# Side-chain replacements in a nanobody designed against nitrophorin-7

The target is nitrophorin-7 from Rhodnius prolixus.

Target sequence: LPGECSVNVIPKKNLDKAKFFSGTWYETHYLDMDPQATEKFCFSFAPRESGGTVKEALYHFNVDSKVSFYNTGTGPLESNGAKYTAKFNTVDKKGKEIKPADEKYSYTVTVIEAAKQSALIHICLQEDGKDIGDLYSVLNRNKNALPNKKIKKALNKVSLVLTKFVVTKDLDCKYDDKFLSSWQK

Starting nanobody, numbered sequentially along the chain: EVQLVESGGGLVQAGGSLRLFCAASGFTVSNATTAWLRQAPGKRREWVALITIEGITSYAKSVKDRFTISRDNAKNTVSLQMNSLKPEDTAIYFCAKNLGLHFSFRGSWGQGTQVTVSS

Predicted structure:
């Protein structure tokens, strides 16, 4: 059905949490599972974890509208260590809250695969507990990196082909690395 | 439940003006980025204008300086003033909610209002 998230997205077993929940990840490729989705985004985020809670800063640049979006997200990490559901708020570029989290919305991140410099995640958005959209996101520590063999293998296991993905280095991306590098732990 | 109801469409001659309205319920327009999108026959939906939570506005190049998005927080509405209309502006216009995350305008469409610009 339209808007329903992909089922059976399997979290990575034995994710190295200290490595994943540190630094900044840049999205290098993504596939929005809604074929009607036409807007292009550049995404980067700084996930952190302490005591079973994920706290992260998120930056999106909408390539079409040229508008930057700044958010923070917070939610519990599941016992598997690779999946979390977060509420998010809107902040300014200094991290000051503009709007508190709207309790109607949450997003679920599943880390499917990870290596030193790359990762594959799935993101599902909920409204009032109902799925309203999802995407797969290929991450790298370097903005312009190509997916390695491990990431390509993980994509093949979920029957996804990289040629259907938006390639963010082909977009007129903007990033705000100062926002993400200043994010507290 | 989120609902968006568009109105104000119609037939207008090129060079004319129309004002579209979007009445929102199930959310507060000041708590979300909202946008106008349009879909012409045989084309994909395209965004036209948006207004962020902070009130920042942005426009597609094809409508910049002709269209103005605004919102009325007290009435919980968003509007689109369309001036200097061209035949290529003919489309169904939709009001949509955007969360500012990586997602397109999901599950938050109105029914749309038809705008037809004759030459």

All structures and outcomes described here are computed predictions, and none has been confirmed by experiment.

## 1. Leu99→Pro, Phe105→Trp and Arg106→Tyr

Together, Leu99→Pro, Phe105→Trp and Arg106→Tyr in the binder's CDR3 loop are predicted to improve binding. Pro99 keeps target Tyr105 as a neighbour and trades Phe88 for Leu125. Residue 105 moves from target Glu39 to a strand surface including Ile123, Leu125 and Leu135, plausibly a better setting for an aromatic ring. Tyr106 gives up salt bridges to target Asp32 and Asp34 and hydrogen-bonds to Glu39. All three replacements are carried forward, their separate contributions unknown.

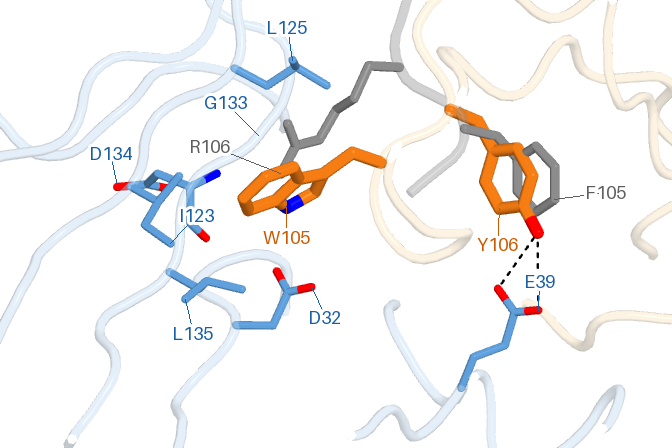
Phe105→Trp and Arg106→Tyr near target Glu39, Ile123, Leu125 and Leu135, with old side chains in gray overlaid on the new pose, new ones in orange and target residues in blue. These views use one predicted model apiece and draw its polar contacts as dashes; the discussion ignores those that don't recur across predictions.

## 2. Pro99→Arg, His102→Phe and Trp105→Ala

With Pro99→Arg, His102→Phe and Trp105→Ala in CDR3, the prediction comes out behind design 1. The binder shifts, Arg99 pairs with target Asp34, and Phe102 reaches target Phe43, Leu58 and Tyr107. Ala105, however, loses the tryptophan's hydrophobic contacts, which may outweigh those gains.

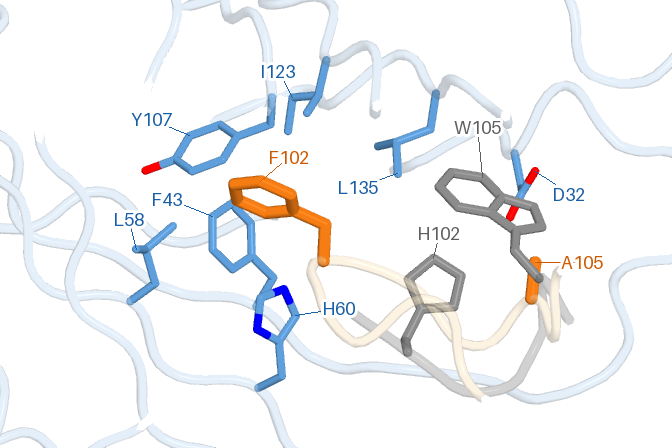
His102→Phe and Trp105→Ala near target Phe43, His60 and Leu135, with the old binder overlaid on the new pose.

## 3. Asn31→Asp, Thr57→Ile and Tyr106→Arg

Asn31→Asp, Thr57→Ile and Tyr106→Arg leave predicted binding about the same, so design 1 stands. In CDR1, Asp31 stays beside target Lys99, while CDR2 residue 57 has no stable contact in either form. Arg106 replaces the hydrogen bond to target Glu39 with a salt bridge to Asp134 and backbone hydrogen bonds, possibly an even exchange.

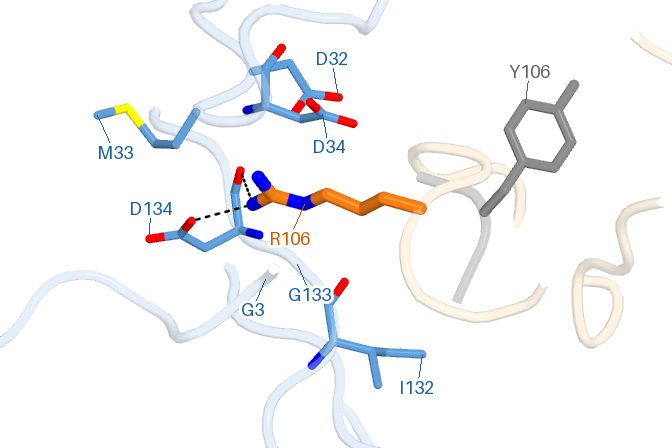
Tyr106→Arg near target Asp34, Ile132 and Asp134, with the old binder overlaid on the new pose.

## 4. Glu54→Lys, Lys97→Trp and Gly100→Ile

The combination of Glu54→Lys in CDR2 with Lys97→Trp and Gly100→Ile in CDR3 is predicted to be severely damaging and is discarded. In design 1, Glu54 rests against target Ile98, Lys97 hydrogen-bonds to target Tyr105, and the Gly100 backbone bonds to target Asn71. Added bulk could disrupt this arrangement, but the variant cannot be placed reliably, so the cause remains open.

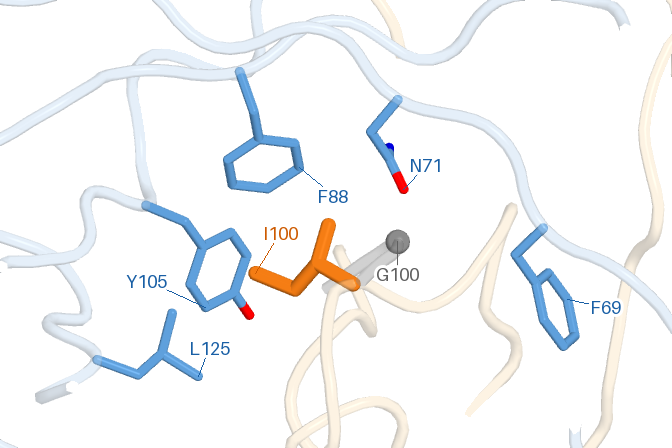
Gly100→Ile with target Phe69, Asn71, Phe88 and Tyr105.

## 5. Ser104→Asn

Ser104→Asn in CDR3 is predicted to be tolerated, coming out about level with design 1, and is not adopted. The serine hydrogen-bonds to target Asp32, whereas the asparagine lies against Ala37 and bonds to the Glu39 backbone. One neutral polar contact appears to substitute for another.

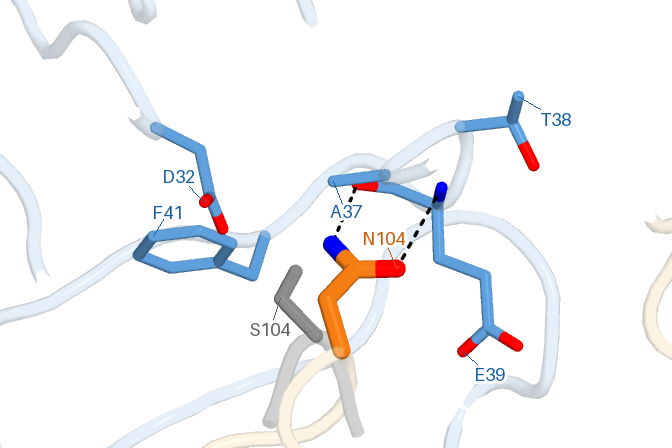
Ser104→Asn beside target Asp32, Ala37 and Glu39.

## 6. Ser104→Arg

Ser104→Arg is predicted to impair binding relative to design 1. The arginine loses the bond to target Asp32, forms a salt bridge with Glu27 and touches Phe41 and Leu135. Binder Trp105 meanwhile loses contact with target Ile123, suggesting that the long, charged side chain disturbs neighbouring packing.

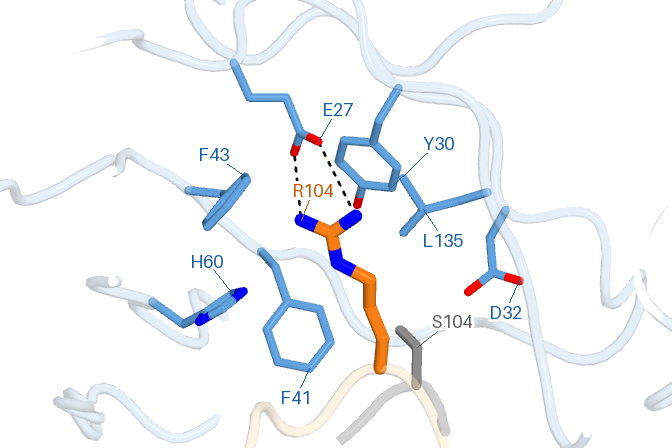
Ser104→Arg among target Glu27, Asp32, Phe41 and Leu135.

## 7. Asn31→Asp and Trp105→Phe

Pairing Asn31→Asp with Trp105→Phe puts this design slightly ahead in the prediction, and both replacements are kept. Residue 31 retains its backbone hydrogen bond to target Lys99. Phe105 loses target Ile123 and gains Asp32 while still covering Leu125 and Gly133 through Leu135. The smaller ring seems sufficient, although neither replacement can be credited alone.

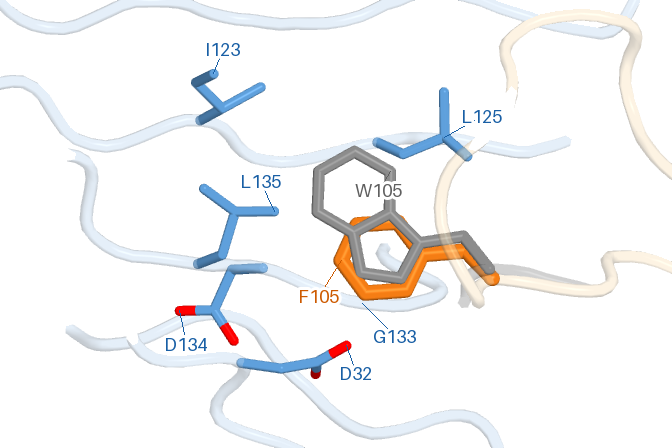
Trp105→Phe against target Asp32, Ile123, Leu125 and Leu135.

## 8. Ser104→Gly

With Ser104→Gly, the nanobody is predicted to bind slightly more tightly and becomes the best design so far. Glycine gives up the hydrogen bond to target Asp32 and only grazes that residue and Phe41, but the adjacent binder Phe103 gains contact with target Phe43. Removing the side chain may help the loop seat its aromatic residues.

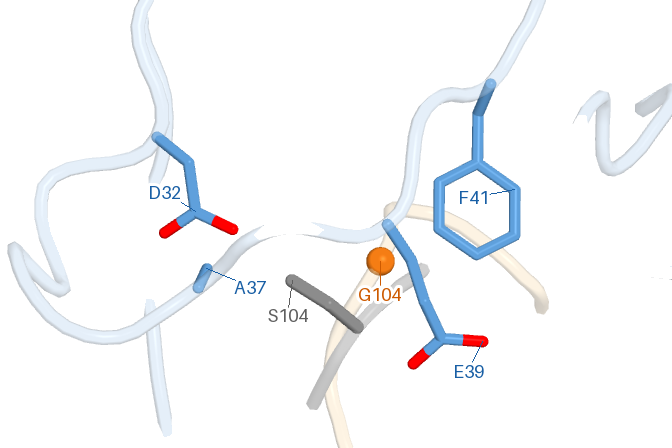
Ser104→Gly beside target Asp32 and Phe41.

## 9. Ser58→Tyr and Phe103→Ser

Ser58→Tyr and Phe103→Ser come out far behind design 8 in the prediction. In CDR2, Tyr58 touches target Val67 but loses serine's hydrogen bond to the Ser65 backbone. Ser103 bonds to target Asn62 and leaves the site formed by Phe43, His60, Ile123 and Leu135. Vacating that largely hydrophobic site is a likely cost, though the two effects cannot be separated.

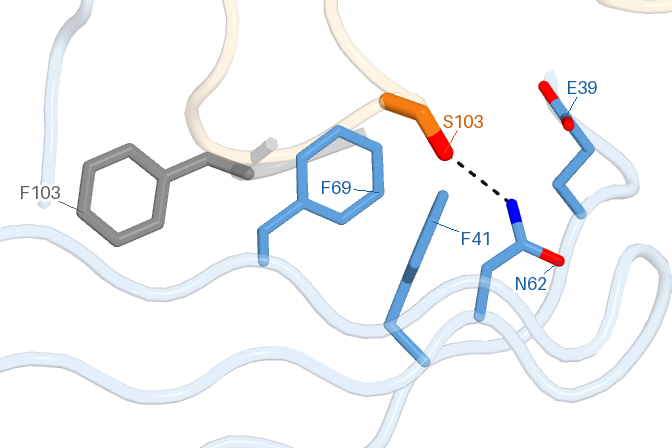
Phe103→Ser near target Phe41, Asn62 and Phe69, with the old binder overlaid on the new pose.

## 10. Leu101→Val, Phe103→Tyr and Tyr106→Asn

By the model, a design carrying Leu101→Val, Phe103→Tyr and Tyr106→Asn is far less likely to bind than design 8. The shorter Val101 loses target His60, Asn71 and Tyr107, and Asn106 loses target Glu39. Tyr103 leaves target Phe43 and His60 and hydrogen-bonds to the strand backbone around Gly133. These new bonds apparently fail to offset the packing lost along CDR3.

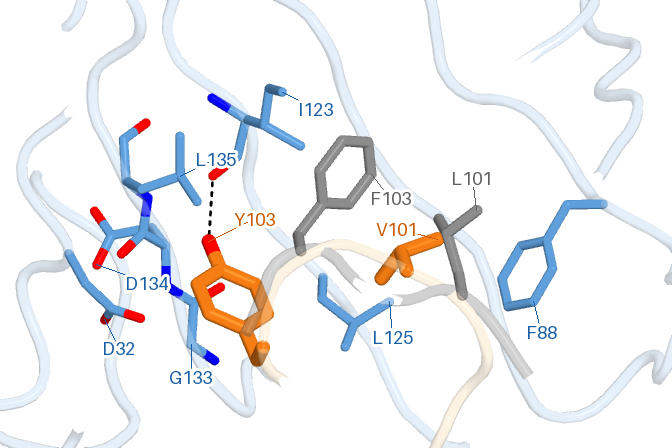
Phe103→Tyr and Leu101→Val with target Phe88, Leu125, Gly133 and Leu135.

## 11. Ile53→Leu and Lys97→Asp

Ile53→Leu and Lys97→Asp are predicted to impair binding greatly, and neither is kept. In CDR2, Leu53 loses contact with target Lys99. Asp97 still hydrogen-bonds to target Tyr105 and gains a salt bridge to Lys104, but it also sits near the target's negative Glu127. Repulsion there may contribute to the decline.

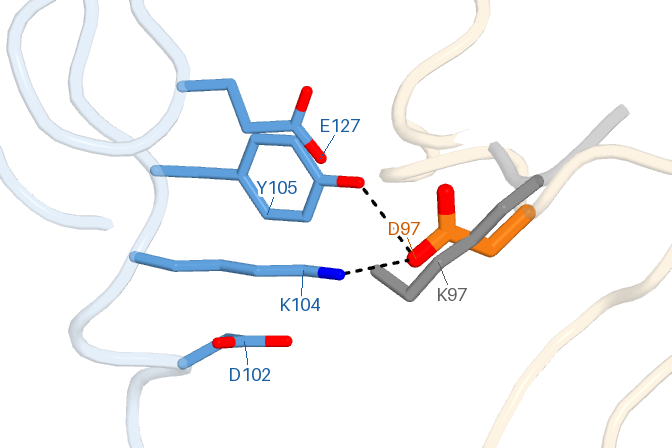
Lys97→Asp among target Asp102, Lys104, Tyr105 and Glu127.

## 12. Leu101→Val and His102→Phe

Leu101→Val with His102→Phe probably comes out behind in the prediction, leaving design 8 in place. Val101 loses target Tyr107, while Phe102 reaches that residue along with Phe43, Leu58, Ile123 and Leu135. The contacts do not readily explain the outcome, since hydrophobic packing appears to broaden.

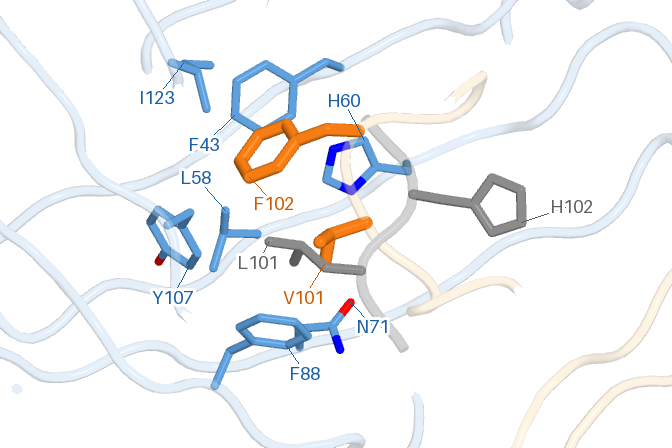
His102→Phe and Leu101→Val among target Phe43, His60, Phe88 and Tyr107.

## 13. Gly26→Asp

After Gly26→Asp in CDR1, the nanobody is predicted to bind more weakly than design 8. The backbone hydrogen bond to target Lys104 survives, but the new carboxylate approaches target Glu127, again suggesting repulsion. Binder Pro99 and Leu101 also lose contact with target Leu125 and His60, respectively.

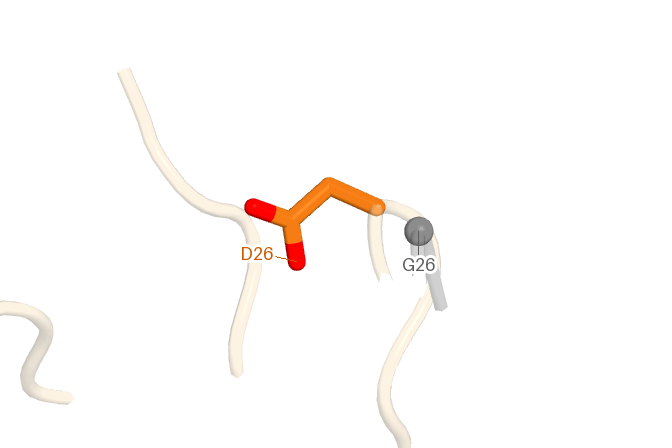
Gly26→Asp, with no target residue close enough to be drawn.

## 14. Asn98→Asp, Gly104→Ser and Gly107→Tyr

The CDR3 replacements Asn98→Asp, Gly104→Ser and Gly107→Tyr are jointly predicted to be damaging and are dropped. Residue 98 has no persistent target contact before or after. Ser104 restores the bond to target Asp32, and Tyr107 meets target Pro2 and Ile132 and bonds to Glu127. However, binder framework residues Gln39 and Arg44 lose hydrogen bonds to the target loop spanning Pro35 to Ala37, perhaps the greater cost.

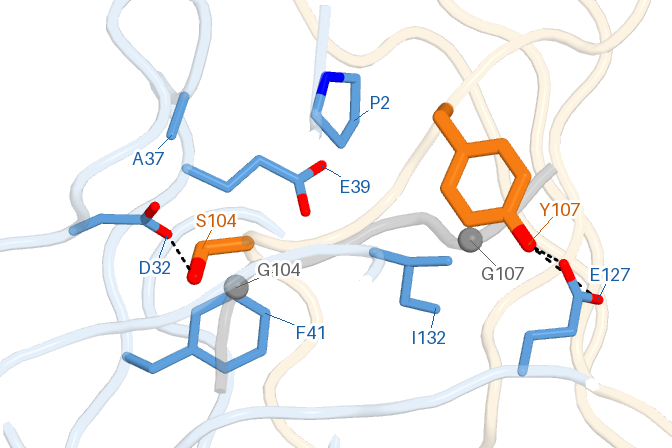
Gly107→Tyr and Gly104→Ser near target Pro2, Asp32, Glu127 and Ile132, with the old binder overlaid on the new pose.

## 15. Gly104→Thr

Gly104→Thr makes little difference to predicted binding, and glycine is retained. Threonine hydrogen-bonds to target Asp32 and touches Glu39, while CDR1 loses contacts with target Lys99 and Lys104. These changes may roughly cancel.

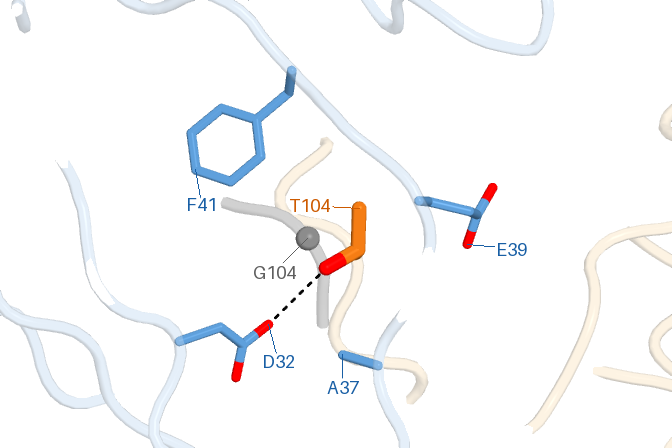
Gly104→Thr beside target Asp32, Glu39 and Phe41.

## The resulting design and what the target favors

Design 8 is the best overall and comes out far ahead of the starting nanobody in the prediction. It carries Asn31→Asp, Leu99→Pro, Ser104→Gly and Arg106→Tyr, with residue 105 back to its original phenylalanine.

Final sequence: EVQLVESGGGLVQAGGSLRLFCAASGFTVSDATTAWLRQAPGKRREWVALITIEGITSYAKSVKDRFTISRDNAKNTVSLQMNSLKPEDTAIYFCAKNPGLHFGFYGSWGQGTQVTVSS

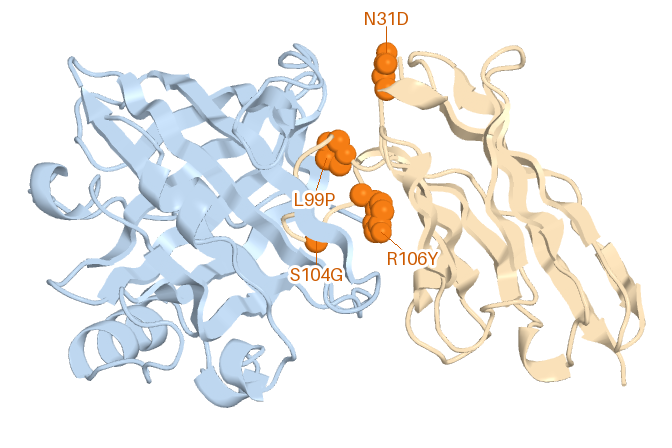
The final complex, with the target in pale blue, the binder in pale orange and side chains that differ from the start as orange spheres.

The predictions favor a CDR3 that lays hydrophobic side chains against the target's strands: Pro99 on Tyr105 and Leu125, Leu101 on Phe88 and Tyr107, Phe103 on Phe43 and Ile123, and an aromatic residue 105 on Leu125 and Leu135. Around these, binder His102 rests against target His60, while Lys97, the Gly100 backbone and Tyr106 hydrogen-bond to target Tyr105, Asn71 and Glu39, respectively. Binder Ser58 and framework Gln39, Arg44 and Arg45 add polar contacts with the target's loops.

At binder position 104, the predictions favor glycine or a compact, neutral polar residue over arginine. They argue against acidic side chains near target Glu127 and against shrinking binder residues 101, 103 or 105, although the evidence on size comes only from combined replacements. Extra hydrogen bonds or salt bridges appear to offer little when existing packing is lost in exchange.